The starting design was a 114-residue nanobody modelled against bacterial coenzyme PQQ synthesis protein D (PqqD).

Target sequence: MKLKEGILRHHDRNDEYIGVTTGDLAETFNGMIRYNTTTHFILEKLQADTTKEELITSLCQEYDVTPTEASADLTPLLQELTTLGLLEK

Starting nanobody: QVQLVESGGGLVQAGGSLRLSCAASGSITIGKYAGWYRQAPGKQRELVAAIIGIGLLVYADSVKGRFTLSRDNAKNTVYLQMNSLKPEDTAVYYCNVRSEGDYWGQGTQVTVSS

Structure prediction before any mutation:
Amino acid sequence: MKLKEGILRHHDRNDEYIGVTTGDLAETFNGMIRYNTTTHFILEKLQADTTKEELITSLCQEYDVTPTEASADLTPLLQELTTLGLLEK
Amino acid sequence: QVQLVESGGGLVQAGGSLRLSCAASGSITIGKYAGWYRQAPGKQRELVAAIIGIGLLVYADSVKGRFTLSRDNAKNTVYLQMNSLKPEDTAVYYCNVRSEGDYWGQGTQVTVSS
Repeated sequence: MKLKEGILRHHDRNDEYIGVTTGDLAETFNGMIRYNTTTHFILEKLQADTTKEELITSLCQEYDVTPTEASADLTPLLQELTTLGLLEK
Repeated sequence: QVQLVESGGGLVQAGGSLRLSCAASGSITIGKYAGWYRQAPGKQRELVAAIIGIGLLVYADSVKGRFTLSRDNAKNTVYLQMNSLKPEDTAVYYCNVRSEGDYWGQGTQVTVSS
């Protein structure tokens, strides 16, 4: 899985990030996302093709969380990105 | 019995502000997914804003920069601050929470007059 091209992303201030869909991607979802440093970490990993297991490993290494906790945090995030059409299989 | 209680809707002039509240009761928790949808007469229900898990906020293009979604975990409540309201924001607004199930509020009417 990999984040699709066409999200213009910007670090706004104080651990806040903004993404806006552009181009052909805006036809799939026309809107904005706002996110924190933790979500930014995940989205940066999604710039290259990766797996949920690799993302869990990365979260456990970066944050003091268990694999079960990381999976529980990732599941709704990845599900919504898929629903919005922002992920490549 | 579990339920979502929506409040804060009403009639407001264009350019005005409203704050919608959605309080979850019972075993419903707002931590995984909480959001607002709206439906105008004769139109499909559309996503307005959602907050997901560890801090992904999603806004529809039509409300970006004007609406702000937040949550208060201590009160188990999600809020939609709506500023710079336009007549096209007129709709029934529905709270949606996804936890062990998919829960919807009864809806609150927002009417924006020109």

Residues are numbered sequentially along each chain, not by an antibody scheme. All structures and binding changes here were calculated by a model that evaluates predicted interfaces, and none was measured.

CDR2 did most of the work. Its Leu57 and Tyr59 made backbone hydrogen bonds along a target strand, to Arg34 and Met32, and framework Asp61 continued the pairing to target Asn30. The binder's Ile52, Ile54, Leu56 and Val58 lay against that strand region and the neighboring helices. CDR1 Tyr33 touched target Glu80, and framework Lys64 touched target Met32.

## Round 1: V58I

Predicted affinity rose with V58I in CDR2. Valine had contacted target Phe29 and Leu84, and isoleucine kept both while reaching Ile33 and Glu80. The extra carbon probably filled this largely hydrophobic space more completely. Nearby, binder Ile52 and Ile54 picked up target Leu77, and binder Gly55 gained a backbone hydrogen bond to target Asn36, although binder Leu57 lost its packing against target Arg34. This became the parent sequence.

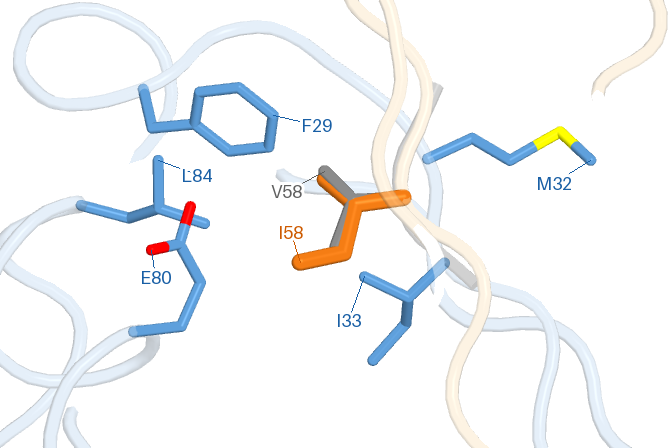
V58I beside target Phe29, Ile33, Glu80 and Leu84, with the old side chain in gray, the new one in orange and target residues in blue. Throughout, dashed lines are the polar contacts of just the one model drawn; the discussion ignores those that don't recur across predictions.

## Round 2: I54F

The CDR2 substitution I54F was disfavored by the calculation. Isoleucine had sat among target Thr38, Ile42, Asp73 and Leu77. Phenylalanine kept those, added Leu74, and let binder Leu57 regain target Arg34. However, binder Gly55 lost its backbone hydrogen bonds to target Asn36 and Thr39, so fitting the ring may have cost the loop more than it returned. The parent sequence stayed.

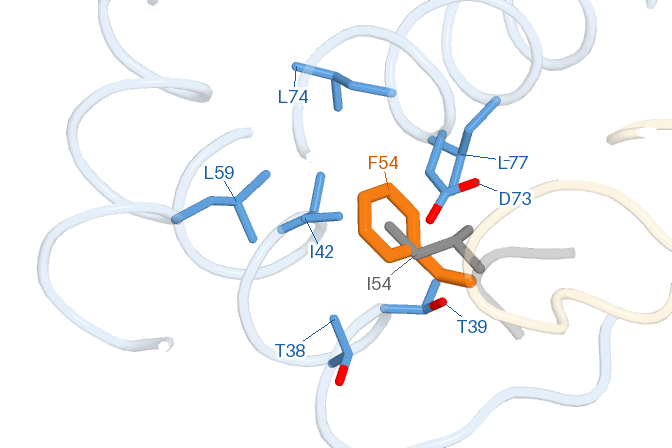
I54F among target Thr38, Ile42, Asp73, Leu74 and Leu77.

## Round 3: I52K and L57G

With I52K and L57G together in CDR2, predicted affinity fell sharply. Ile52 had rested on target Pro76, Leu77 and Glu80, while Leu57 paired with the backbone of target Arg34. The variant could not be placed reliably, so its contacts are unknown. A charge in a packed site or a flexible glycine in the strand could each be responsible. Neither was kept.

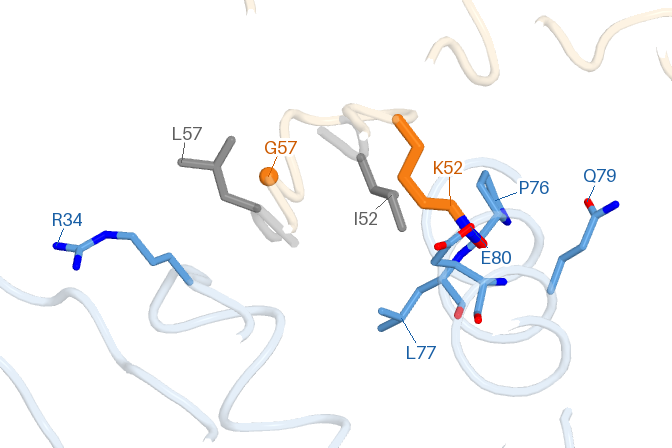
I52K and L57G near target Arg34, Pro76, Leu77 and Glu80.

## Round 4: G55Y and Y59I

Combining G55Y and Y59I in CDR2 had a strongly negative predicted effect. Gly55 had hydrogen-bonded to target Asn36 and Thr39, and Tyr59 had covered target Met32. No trustworthy binding orientation emerged. Crowding at the turn and loss of the ring at 59 are both plausible causes, and the pair was dropped.

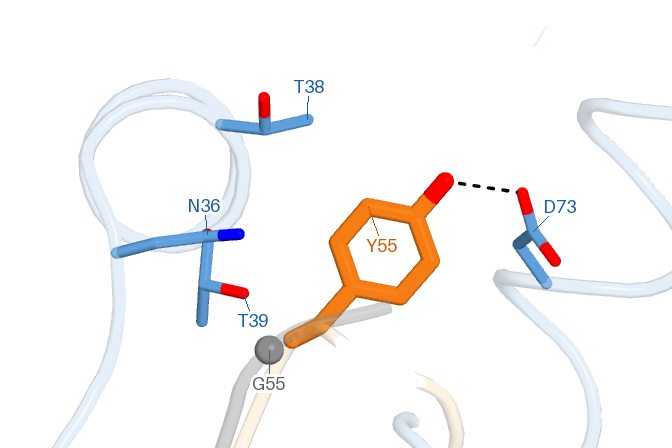
G55Y near target Asn36, Thr38, Thr39 and Asp73.

## Round 5: G53T and I54F

Predicted affinity increased when G53T accompanied I54F in CDR2. Gly53 had made no consistent contact, whereas threonine hydrogen-bonded to the backbone of target Asp73 and lay against Asp73 and Pro76. Phe54 extended isoleucine's contacts to target Leu59 and Leu74 and added a hydrogen bond to Thr39. Binder Lys32 reached target Pro76 and binder Leu57 regained target Arg34, while binder Ile52 left target Leu77.

Binder Gly55 lost its hydrogen bonds, just as in round 2. Threonine was the only difference from that variant, so it evidently improved the phenylalanine-bearing loop, perhaps by anchoring it to the helix. It was not tested with Ile54. Both substitutions entered the parent sequence.

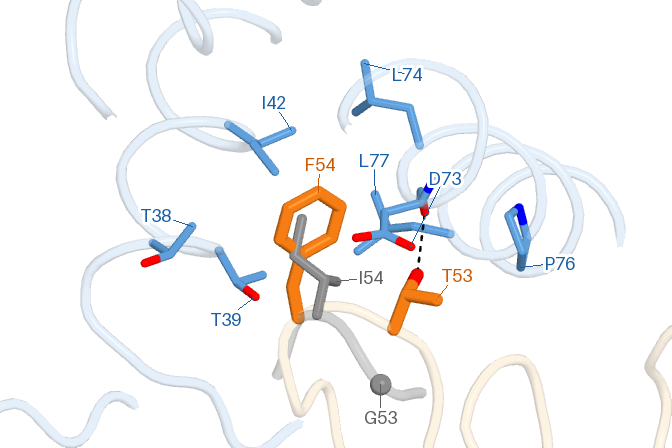
G53T and I54F against target Thr38, Ile42, Asp73, Leu74, Pro76 and Leu77.

## Round 6: Y59L

Y59L in CDR2 caused a large decrease in predicted affinity and was discarded. Like tyrosine, leucine bonded to the backbone of target Met32 and touched its side chain, so the contacts do not explain the loss. Methionine often interacts well with aromatic rings, which may be what leucine lacked.

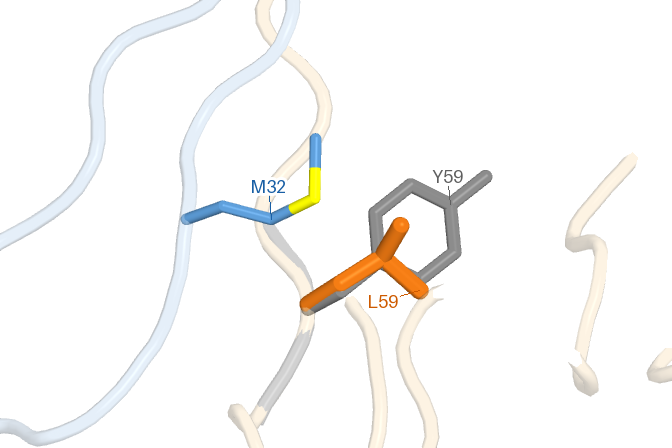
Y59L next to target Met32.

## Round 7: F54N and G55D

The calculation strongly disfavored F54N with G55D in CDR2. Asn54 retained target Asn36 and Asp73 but gave up phenylalanine's contacts with Thr38, Thr39, Ile42, Leu59, Leu74 and Leu77. Asp55, like glycine, only grazed target Arg34. Binder Lys32 lost a salt bridge to target Asp73, and binder Ile52 shifted from target Pro76 and Glu80 to Leu77. The emptied hydrophobic pocket was the likelier culprit, though the pair could not establish that. The parent sequence was unchanged.

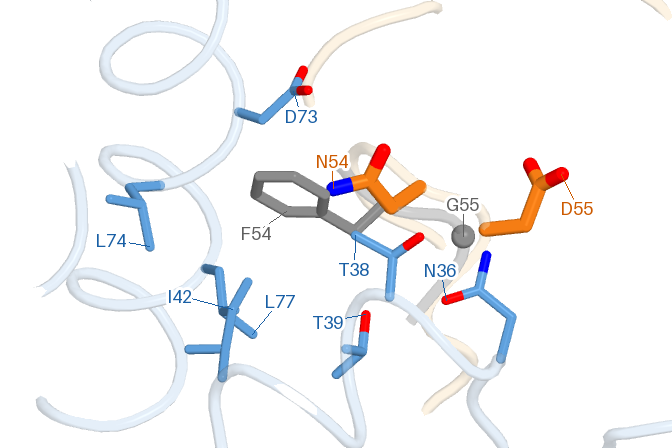
F54N and G55D near target Asn36, Thr38, Ile42, Asp73, Leu74 and Leu77.

## Round 8: L56K and R98P

Predicted affinity dropped steeply with L56K in CDR2 and R98P in CDR3. Leu56 had nestled against target Ile33, Tyr35 and Leu77, and Arg98 had formed a salt bridge with target Glu80. The model found no dependable arrangement for this variant. Lysine would bring charge into a greasy site, and proline cannot make the salt bridge, so either could have done the damage. Neither went forward.

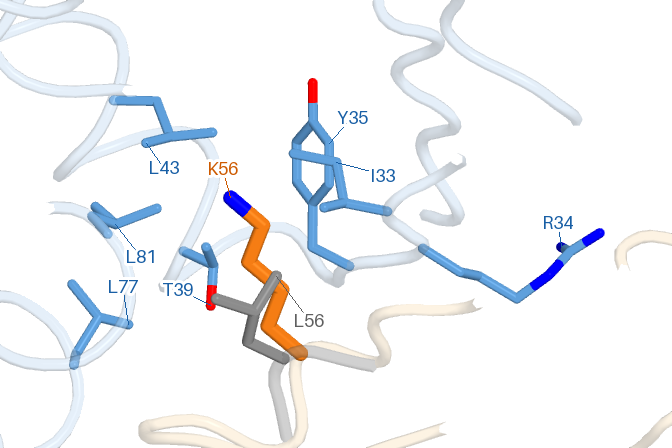
L56K, with the variant laid onto the earlier design's pose, near target Ile33, Tyr35, Leu43, Leu77 and Leu81.

## Round 9: I52V and G55D

The predicted effect of I52V with G55D in CDR2 was positive. Valine kept isoleucine's contacts with target Pro76 and Glu80. Asp55 brushed target Asn36 as well as Arg34, while binder Lys32 lost its salt bridge to target Asp73. These small shifts do not explain the gain, and neither substitution can take sole credit. Still, aspartate was tolerated here, which pointed further toward F54N as the problem in round 7. Both joined the parent sequence.

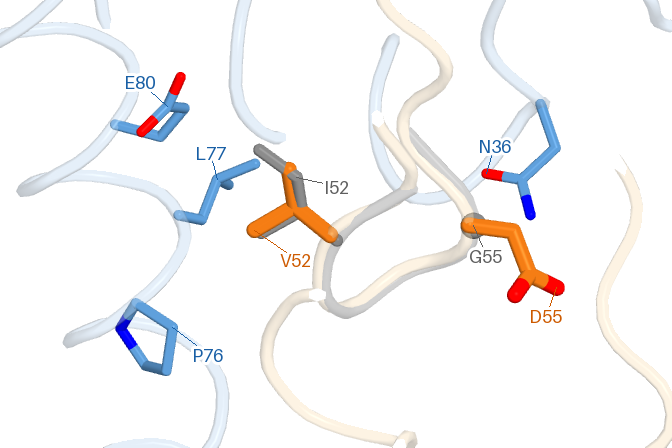
I52V and G55D near target Asn36, Pro76, Leu77 and Glu80.

## Round 10: I28V and D102N

I28V in CDR1 and D102N in CDR3 left predicted affinity essentially unchanged. Neither position contacted the target consistently before or after, which fits the flat result. The parent sequence was retained.

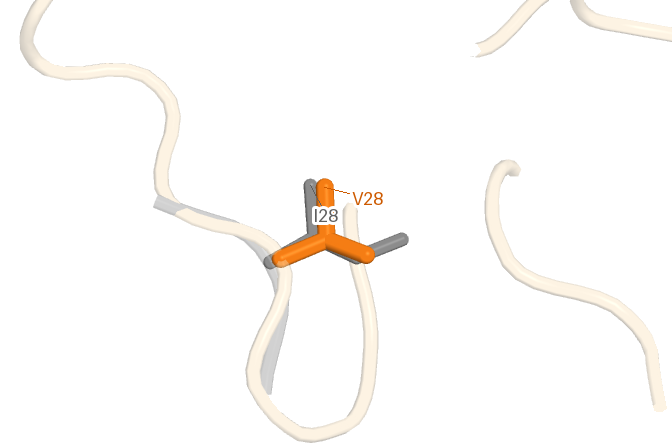
I28V, with no target residue close enough to be drawn.

## Round 11: Y33F and D55E

The calculation was indifferent to Y33F in CDR1 with D55E in CDR2. Phenylalanine met target Glu80 as tyrosine had, suggesting the hydroxyl contributed little. Glutamate added a glancing contact with target Tyr35 to those with Arg34 and Asn36, but remained peripheral. Neither was adopted.

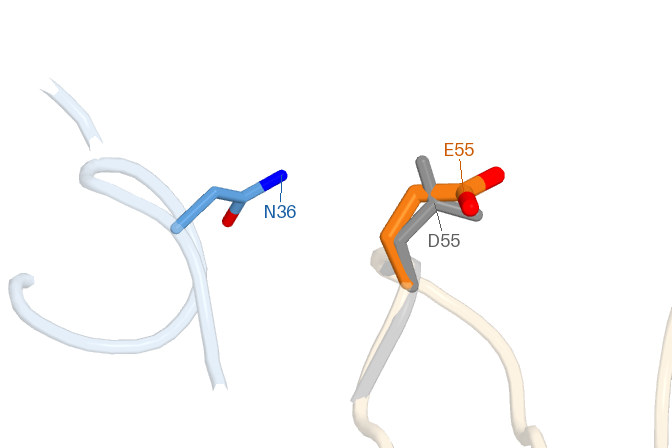
D55E beside target Asn36.

## Round 12: T53S and S99D

Predicted affinity held about level with T53S in CDR2 and S99D in CDR3. Serine lost threonine's contact with target Pro76, but kept the hydrogen bond to Asp73 and added one to the Leu77 backbone. The hydroxyl therefore seemed more important than the methyl group. Position 99 had no lasting contact either way, and the parent sequence stood.

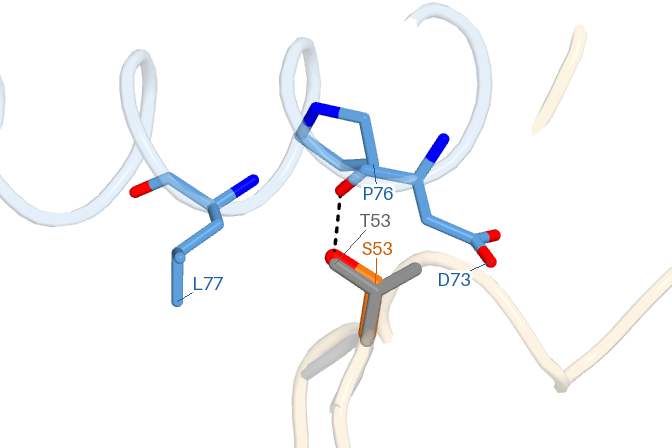
T53S against target Asp73, Pro76 and Leu77.

## Round 13: F54H

F54H in CDR2 lowered predicted affinity greatly. Histidine preserved the hydrogen bonds to target Asn36 and Thr39 and the contacts with Thr38 and Asp73, but lost Ile42, Leu74 and Leu77. A smaller, polar ring apparently could not satisfy the hydrophobic part of the pocket, echoing the asparagine variant. Phe54 stayed.

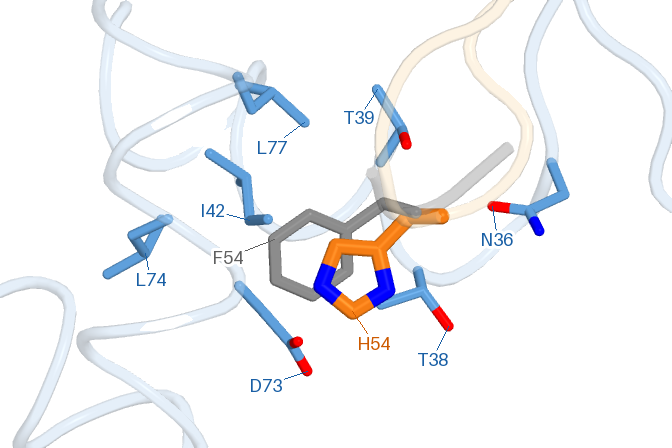
F54H among target Asn36, Thr38, Thr39, Ile42, Leu74 and Leu77.

## Round 14: V52N

V52N in CDR2 was heavily disfavored by the calculation. Valine had sat against target Pro76 and Glu80, and with asparagine the complex could not be modelled with confidence. Together with the lysine variant, this suggested that position 52 needs a nonpolar side chain against the helix. Valine was kept.

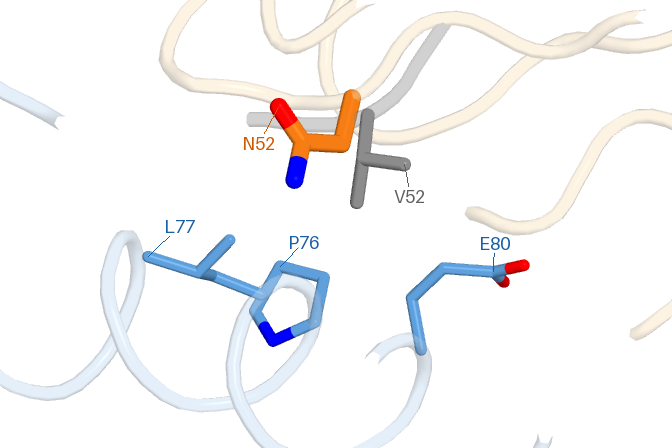
V52N near target Pro76, Leu77 and Glu80.

## Round 15: Y59S

Predicted affinity decreased with Y59S in CDR2. Serine maintained the backbone bond to target Met32 but lost tyrosine's packing against Met32 and Arg34. Leucine had fared worse despite touching Met32, so the ring itself, more than bulk or hydrophobicity, probably mattered. Tyr59 remained.

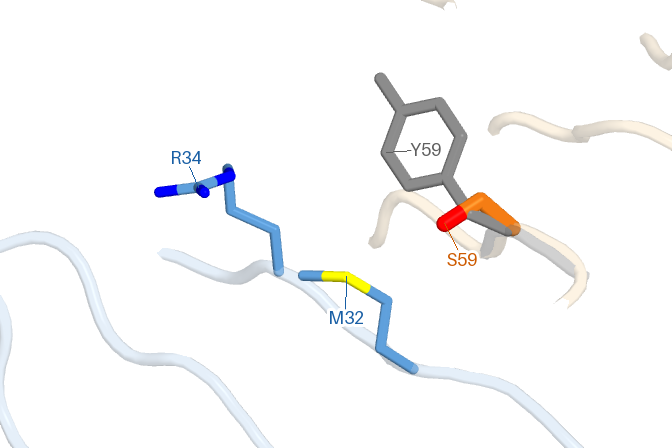
Y59S near target Met32 and Arg34.

## Round 16: L57E

L57E in CDR2 had a roughly neutral predicted effect. Glutamate reproduced leucine's backbone bond and packing with target Arg34, and no salt bridge appeared despite the opposite charges. This position seemed to contribute mainly through its backbone. The substitution was not kept.

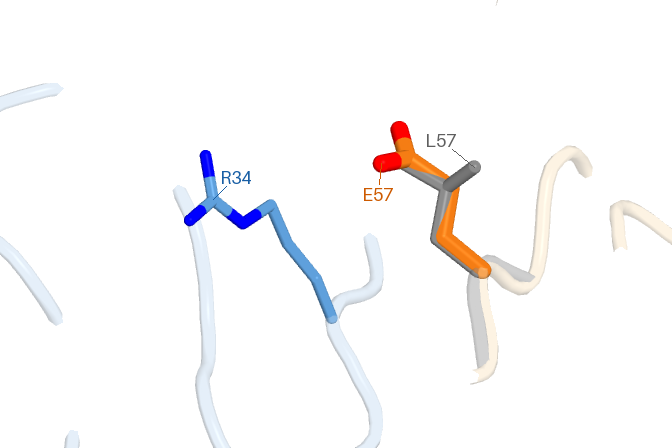
L57E alongside target Arg34.

The best design overall came from round 9 and carried I52V, G53T, I54F, G55D and V58I. Its predicted affinity was far above that of the start, and its interface was modelled with confidence.

Final sequence: QVQLVESGGGLVQAGGSLRLSCAASGSITIGKYAGWYRQAPGKQRELVAAIVTFDLLIYADSVKGRFTLSRDNAKNTVYLQMNSLKPEDTAVYYCNVRSEGDYWGQGTQVTVSS

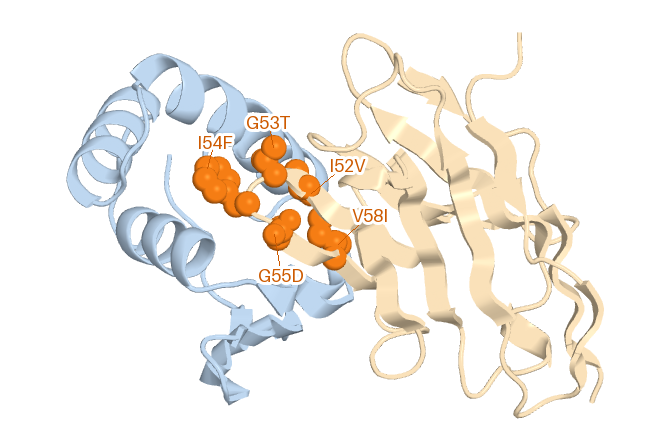
The final complex, with the target in pale blue, the binder in pale orange and side chains that differ from the start as orange spheres.

For this target, the predictions favor a binder whose residues 57, 59 and 61 pair through their backbones with target Arg34, Met32 and Asn30. Position 59 prefers tyrosine over target Met32, and 58 prefers isoleucine toward target Phe29 and Leu84. Phe54 suits the pocket of target Ile42, Leu74 and Leu77 when position 53 supplies a small hydroxyl side chain to the target Asp73 backbone. Position 52 favors valine or isoleucine against target Pro76. Leu56 and the Arg98 salt bridge to target Glu80 look worth preserving, although they were only changed together.

Acidic residues were tolerated at binder positions 55 and 57, and the changes away from the interface did little. The calculations argue against polar side chains at 52 or 54, against giving up the ring at 59, and against Phe54 next to Gly53.